Designing a nanobody against the ribonuclease P protein

The target is the protein component of ribonuclease P from Bacillota, part of the enzyme that trims the 5′ ends of precursor tRNAs. The binding site spans helical segments, an adjoining strand and nearby loops.

Target sequence: MERMRRRADFRRCYRNGQKLGGRWMVLHLLARHAEGPGVLRVGFTVSRRVGKAVVRNRVKRRLRESLRRWVMGLSLAGDLVVAARPPAAGASYGDLDEEMGRLLRKAVRLGGAQRGGEGEGPV

Starting nanobody: QVQLQESGGGLVQAGGSLRLSCTVSGRGFELGPIGWFRQAAGKGREFVAAMYFLVDQTYHTDSVKGRFTISKDSAKNTMYLQMNSLKPEDTAVYYCAHGYSIIYSSNPKNYGNWGQGTQVTVSS

Predicted starting complex, target first:
């Protein structure tokens, strides 16, 4: 899991990625096909509407840790932006972590049904 | 980290049946596919079948289509490979593996966590 650095990569992920909305966050996932272990590039967006800098940094740290724990055993290939919604300021870590997992599983359900087997795999 | 364990291999006569099991554990295992691969003596690992725990779509290689069926029991975190009408050419070590990506692949290079394998021997 690597940090997304370029603004263009954030914009591409917002425009072209699969949007998965929850109560406390929105995921924008642009999955890539890769041969071998892929790299997941991750960006976090926590707007001023979430709170002051201390609150925003705390929310960002919790989202990063939750995502890391969910994908630790995986080498996902793609770009992911995690955008905190204002209610995330008051959410517990457990709530954020549970929603992170729910949204990631939703991405698999939607991607597996729509894009599975395309370009690879037996007919 | 995702861990996998196969069971159910053995010796069977041609035309017979076996059911292989793959029990999966580890956080986030549902985010990648489970694939069955086989390796005959002196050959590379060959894709057999794959499925996600979270979706019902299945994938099978042509040579086993109609004879082998991948299925799942999500309550037990277990994938199955039902092998019917077995032929001597199905003799191999069968592996289950967990894929790296939420995008399906039949390429063994896209699978990062592997079980130890279980031998299937089909006699004539």
């Amino acid at each position: 899991m690597e940090r997304m650095r370029r603004r263009a990569d954030f914009r591409r992920c917002y425009r072209n990625g699969q949007k998965l909305g929850g109560r406390w966050m929105v995921l924008h996932l642009l999955a890539r096909h890769a041969e071998g272990p892929g790299v997941l590039r991750v960006g976090f967006t926590v707007s001023r509407r979430v709170g002051k800098a201390v609150v925003r940094n705390r929310v960002k740290r919790r989202l990063r840790e939750s995502l890391r724990r969910w994908v630790m055993g995986l080498s996902l290939a793609g770009d992911l932006v995690v955008a905190a919604r204002p209610p995330a300021a008051g959410a517990s870590y457990g709530d954020l972590d549970e929603e992170m997992g729910r949204l990631l599983r939703k991405a698999v359900r939607l991607g597996g049904a729509q894009r599975g087997g395309e370009g690879e795999g037996p007919v | 980290q995702v861990q996998l364990q196969e069971s159910g291999g053995g010796l069977v006569q041609a035309g017979g049946s076996l059911r292989l099991s793959c029990t999966v554990s580890g956080r986030g295992f549902e985010l990648g596919p489970i694939g069955w691969f086989r390796q005959a003596a002196g050959k590379g690992r060959e894709f057999v079948a794959a499925m996600y725990f979270l979706v019902d779509q299945t994938y099978h290689t042509d040579s086993v289509k109609g004879r082998f069926t991948i299925s799942k029991d999500s309550a037990k975190n277990t994938m199955y490979l039902q092998m019917n009408s077995l032929k001597p050419e199905d003799t191999a070590v069968y592996y289950c593996a967990h894929g790296y990506s939420i995008i399906y692949s039949s390429n063994p290079k896209n699978y990062g966590n592997w079980g130890q394998g279980t031998q299937v021997t089909v006699s004539s």

Numbering is sequential along each chain, not by an antibody scheme. All structures are models, and all binding effects are predicted from them rather than measured. Each variant is built on, and compared with, the best design so far.

1. Binder Leu54 to Met is paired with Tyr104 to Phe. Leu54, in CDR2, lies against target Arg105, Val108 and Arg109, while Tyr104, in CDR3, meets Gly116, Gly121 and Pro122 of the target's tail. The pair is predicted to destabilize the complex severely. No reliable binding pose emerges, so contacts cannot explain the loss.

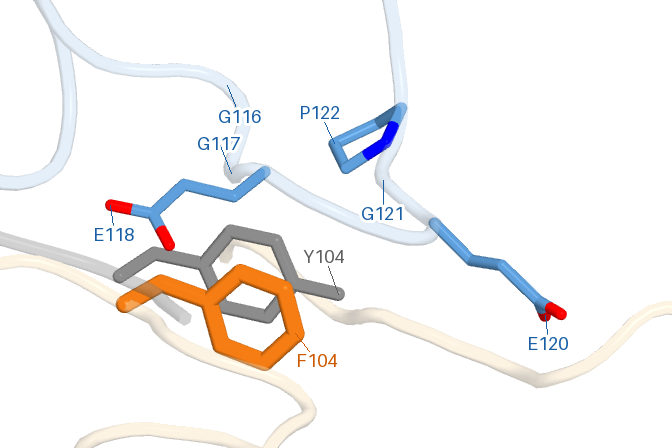
Tyr104 to Phe near target Gly116, Gly121 and Pro122, with the old side chain gray, the new one orange and target residues blue. In every panel, a dashed line is a polar contact in that particular model; the text follows the consensus of the predictions, so the two can differ.

2. Binder Val55 to Ile accompanies Tyr104 to Trp. Val55, in CDR2, touches target Arg109, and Tyr104 rests on the tail. Predicted binding is about unchanged. Ile55 additionally reaches target Val108 and Gly112, and Trp104 covers Gly116 to Glu118, but binder Ile103 loses target His33. Gains and losses may cancel.

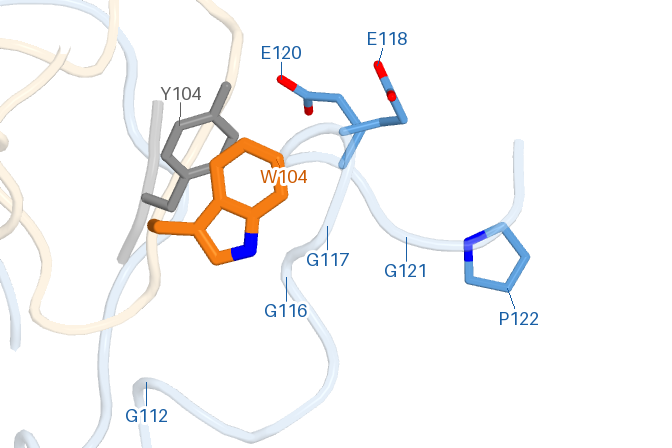
Tyr104 to Trp beside target Gly116, Gly117 and Glu118.

3. Binder Tyr104 to Phe, alone, removes the hydroxyl from the ring facing the target's tail. The modelled interface holds steady. Phe104 only grazes target Glu118 and Pro122, while binder Tyr59, Ile102 and Ile103 gain contacts. The hydroxyl appears dispensable.

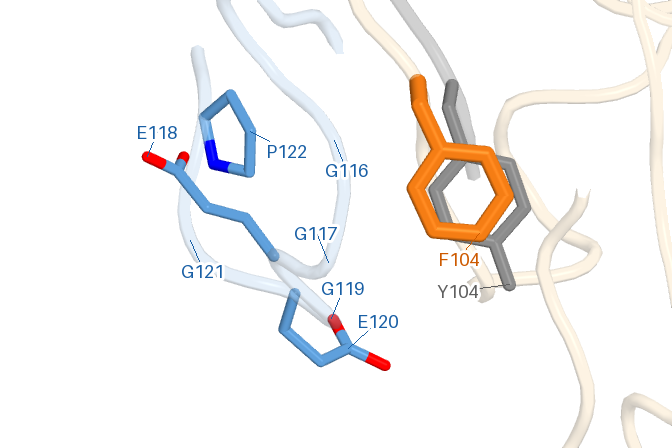
Tyr104 to Phe near target Glu118 and Pro122.

4. Binder Tyr104 to Asn comes with Asn110 to Val, also in CDR3. Tyr104 contacts the tail, and Asn110 hydrogen-bonds to the backbone of target Ala34. This variant is expected to be a weaker binder. The pose shifts: Asn104 meets target Val123, and Val110, whose side chain cannot hydrogen-bond, just brushes Glu35 and Gly36. Either substitution could be responsible.

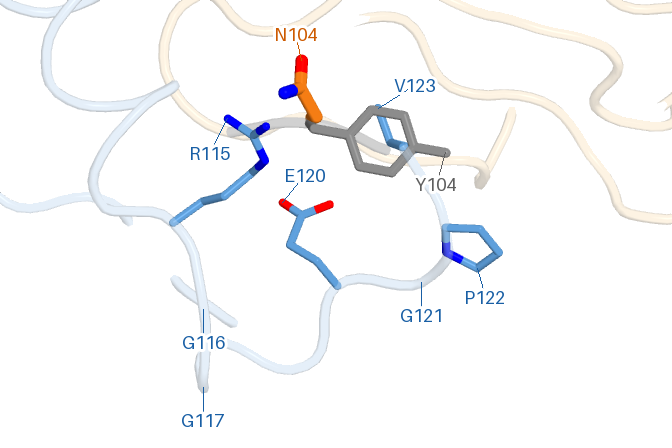
Tyr104 to Asn near target Pro122 and Val123.

5. Binder Leu54 to Met, alone, alters the side chain lying on target Arg105, Val108 and Arg109. It is predicted to weaken binding. Met54 keeps the first two contacts but loses Arg109. Branched leucine probably fits this helix face better than flexible methionine, which may partly explain variant 1.

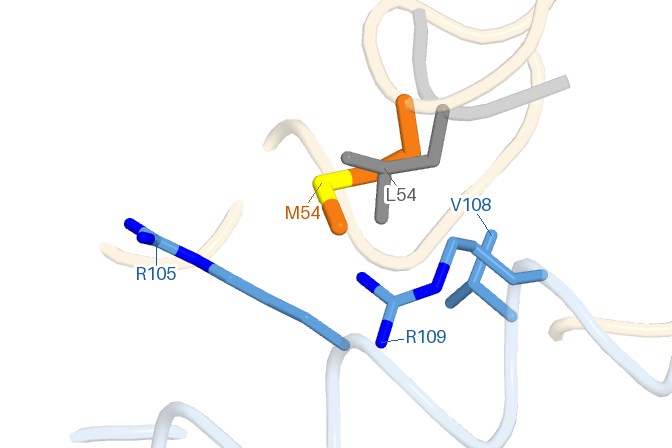
Leu54 to Met against target Arg105, Val108 and Arg109.

6. Binder Glu30 to Ser shortens a CDR1 residue that only skims target Arg105 and Val108. The modelled interface deteriorates sharply. Ser30 makes no lasting contact, binder Arg27 loses target Trp70 and its salt bridge to Asp97, and binder Leu31 loses target Arg105. New contacts from binder Tyr52 and Ser101 do not compensate. The glutamate may position CDR1 through attraction to target Arg105.

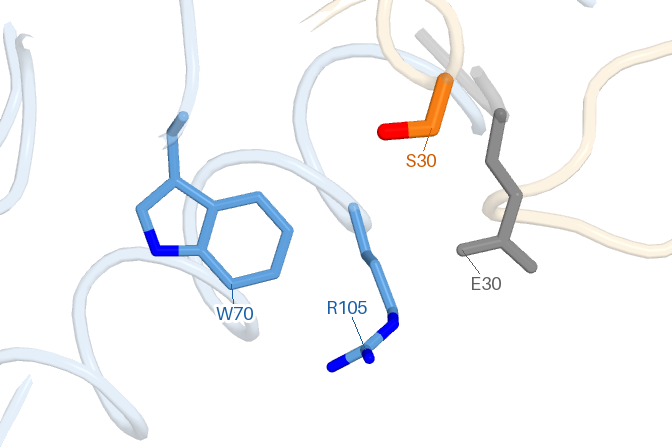
Glu30 to Ser near target Trp70 and Arg105.

7. Binder Leu31 to Ser is combined with Ser106 to Asn. Leu31, in CDR1, nestles among target Leu74, Leu104, Arg105 and Val108, whereas Ser106, in CDR3, scarcely reaches the tail. A much weaker binder is expected, and no dependable pose is found. Removing leucine from a hydrophobic patch is the likelier cause, although neither substitution is tested alone.

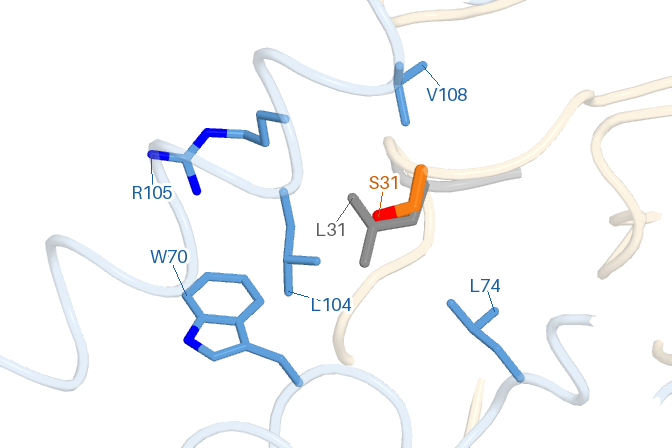
Leu31 to Ser, laid onto the earlier design's pose, among target Leu74, Leu104, Arg105 and Val108.

8. Binder Tyr104 to Leu puts an aliphatic side chain where the ring meets target Gly116, Gly121 and Pro122. The substitution is predicted to destabilize the complex. Leu104 contacts target Ala113 instead. Since Phe and Trp are tolerated, and the variants with Leu or Asn fall behind, an aromatic ring may suit this glycine-rich region.

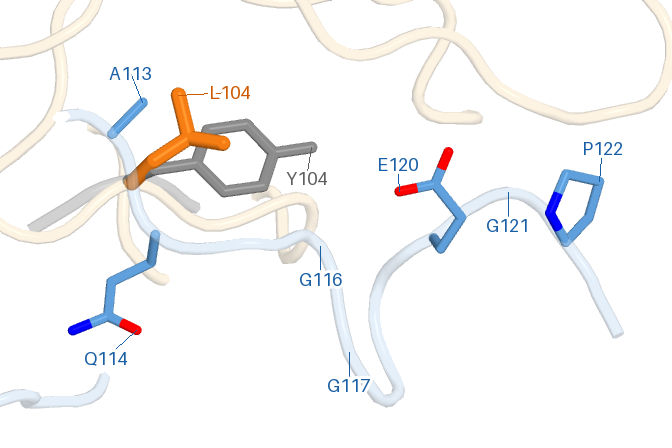
Tyr104 to Leu near target Ala113, Gly116 and Pro122.

9. Binder Val55 to Tyr joins Ser101 to Thr. Val55 touches target Arg109, and Ser101, in CDR3, lightly contacts Arg32 and Leu76. Predicted binding stays much the same. Tyr55 moves onto target Val108 and Gly112, Thr101 remains peripheral, and binder Ile103 again loses target His33. Position 55 seems to accept bulk without clear benefit.

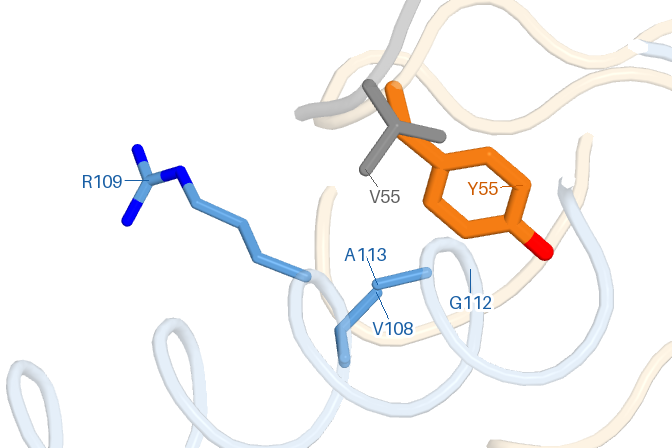
Val55 to Tyr beside target Val108, Arg109 and Gly112.

10. Binder Tyr100 to Arg and Ile103 to Leu both alter CDR3. Tyr100 rests on target Gly36, Pro37 and Ser75, and Ile103 on Ala31 and His33. Together they are predicted to strengthen binding, and both are carried forward. Arg100 hydrogen-bonds to the backbone of target Gly36, and its own backbone pairs with that of Ala77. Leu103 adds target Arg32 and Arg115, while binder Ser101 bonds to the target's Arg32 backbone. Exposed loop backbone plausibly suits arginine's hydrogen-bond donors, but the credit cannot be divided between the substitutions.

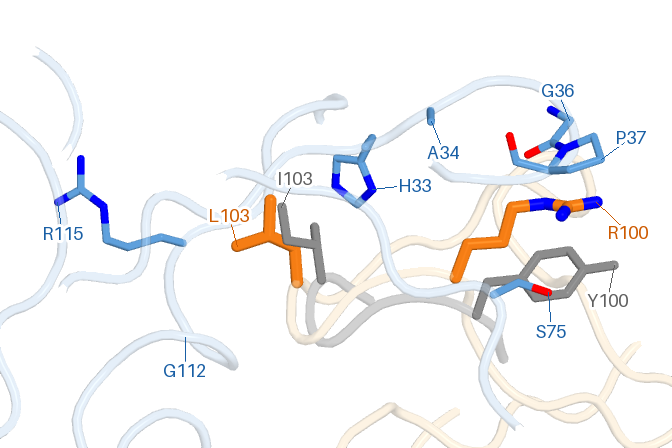
Tyr100 to Arg and Ile103 to Leu near target His33, Gly36, Ser75 and Arg115.

11. Binder Ile102 to Arg changes a CDR3 residue now seated against target Ala31, Ala107, Val108 and Gly112. Binding is predicted to weaken greatly. The model yields no trustworthy pose, but this nonpolar surface probably cannot accommodate a long, charged side chain.

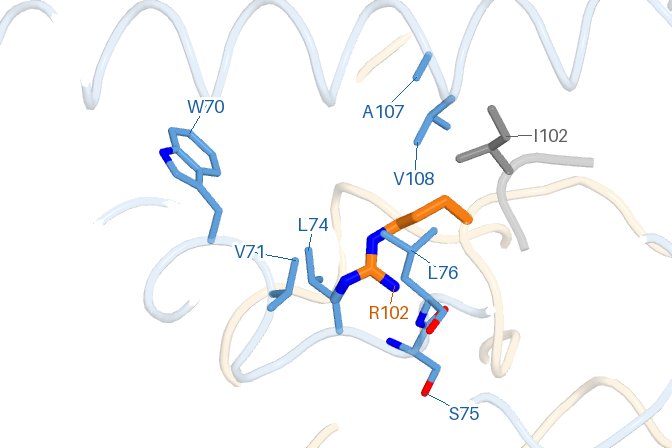
Ile102 to Arg near target Leu74, Leu76, Ala107 and Val108.

12. Binder Asn110 to Arg lengthens a residue that now makes only glancing contact with target His33, Ala34 and Glu118. The modelled interface improves, and Arg110 is kept. It lies against target His33, while binder Arg100 gains target Ala34 and binder Asn107 hydrogen-bonds to target Glu35. Longer reach and positive charge likely suit this loop and its glutamate.

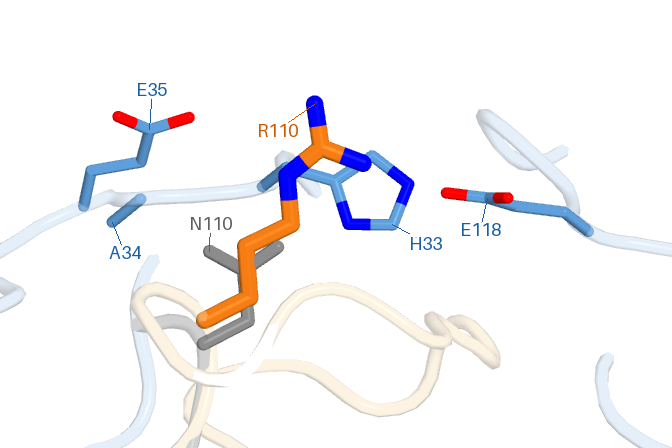
Asn110 to Arg beside target His33, Ala34 and Glu35.

13. Binder Ser105 to Phe enlarges a CDR3 residue that just reaches target His33. It is predicted to destabilize the complex strongly. Phe105 merely grazes target Glu120, and binder Arg100 trades target Ala34 and its Gly36 hydrogen bond for packing on Pro37 and Ser75. The bulky ring may disturb CDR3 while gaining little itself.

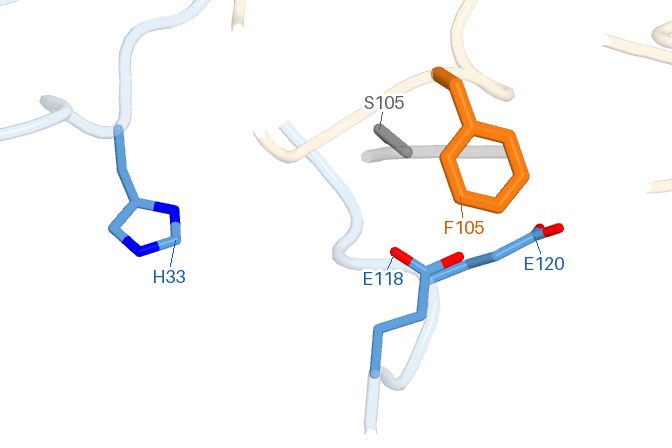
Ser105 to Phe near target His33, Glu118 and Glu120.

14. Binder Arg27 to Tyr replaces a CDR1 residue that lies along target Arg69 and Trp70 and forms a salt bridge with Asp97. A weaker binder is expected. Tyr27 preserves the packing and hydrogen-bonds to target Arg69, but the salt bridge disappears. That charge pair apparently outweighs the cost of keeping two arginines close.

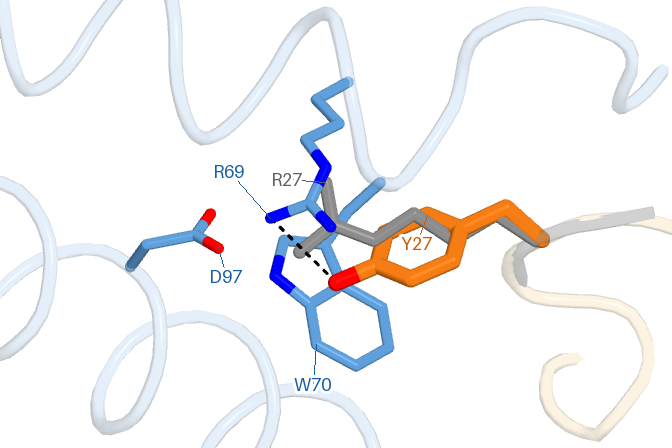
Arg27 to Tyr beside target Arg69, Trp70 and Asp97.

15. Binder Asn113 to Leu changes a CDR3 residue that hydrogen-bonds to target Ser75. The substitution is predicted to stabilize the complex and is retained. Leu113 sits against target Leu74 and Ser75, binder Gln1 and Val2 gain target Gly73, and binder Arg100 now hydrogen-bonds to target Ser75. Leucine probably adds hydrophobic cover while the serine finds another partner.

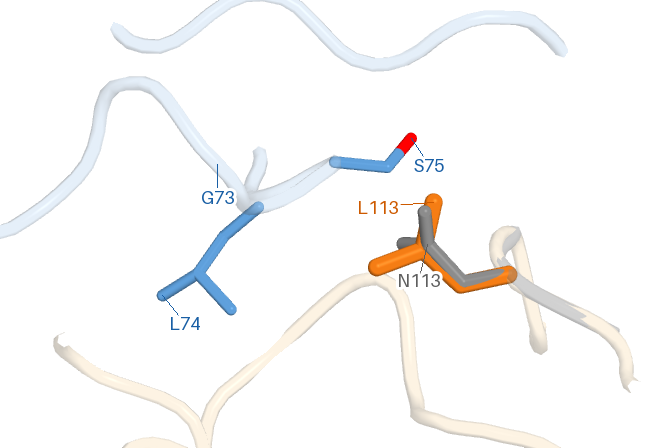
Asn113 to Leu against target Gly73, Leu74 and Ser75.

16. Binder Tyr52 to Ile removes a CDR2 ring spanning target Val108 and Gly112. The modelled interface deteriorates. Ile52 hardly reaches target Val108, and binder Gln1, Tyr59 and Arg100 each lose a contact. Isoleucine seems too short to cover this part of the helix.

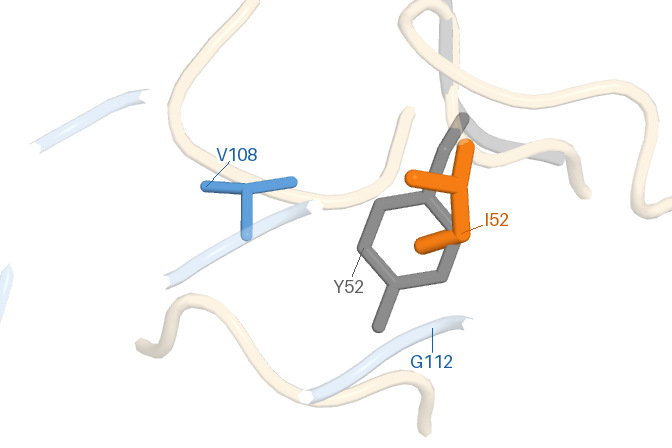
Tyr52 to Ile near target Val108 and Gly112.

The best design overall is variant 15, carrying Tyr100 to Arg, Ile103 to Leu, Asn110 to Arg and Asn113 to Leu. It is expected to be a much stronger binder than the starting nanobody. Its interface is modelled with confidence and includes salt bridges from binder Glu30 to target Arg105 and from binder Arg110 to target Glu35.

Final nanobody: QVQLQESGGGLVQAGGSLRLSCTVSGRGFELGPIGWFRQAAGKGREFVAAMYFLVDQTYHTDSVKGRFTISKDSAKNTMYLQMNSLKPEDTAVYYCAHGRSILYSSNPKRYGLWGQGTQVTVSS

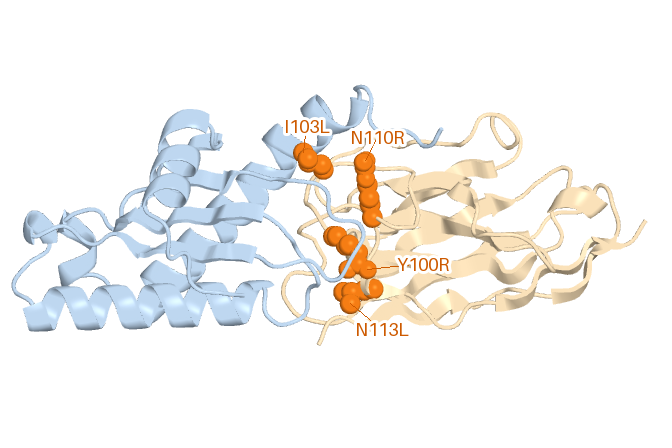
The whole final complex, with the target pale blue, the binder pale orange and side chains that differ from the start as orange spheres.

For this target, the predictions favor nonpolar cover around its Leu74 and Val108, supplied by binder Leu31, Leu54, Ile102, Leu113 and the ring of Tyr52. Around that core they favor complementary charges: binder Arg27, Glu30 and Arg110 facing target Asp97, Arg105 and Glu35, respectively. Binder Arg100 and Leu103, supported only as a pair, engage the target from Ala31 to Gly36. On the binder, an aromatic residue suits position 104, and position 55 appears permissive. The predictions argue against polar or charged residues in the hydrophobic core, methionine at binder position 54, a bulky ring at 105, and removing the charge at 27 or 30.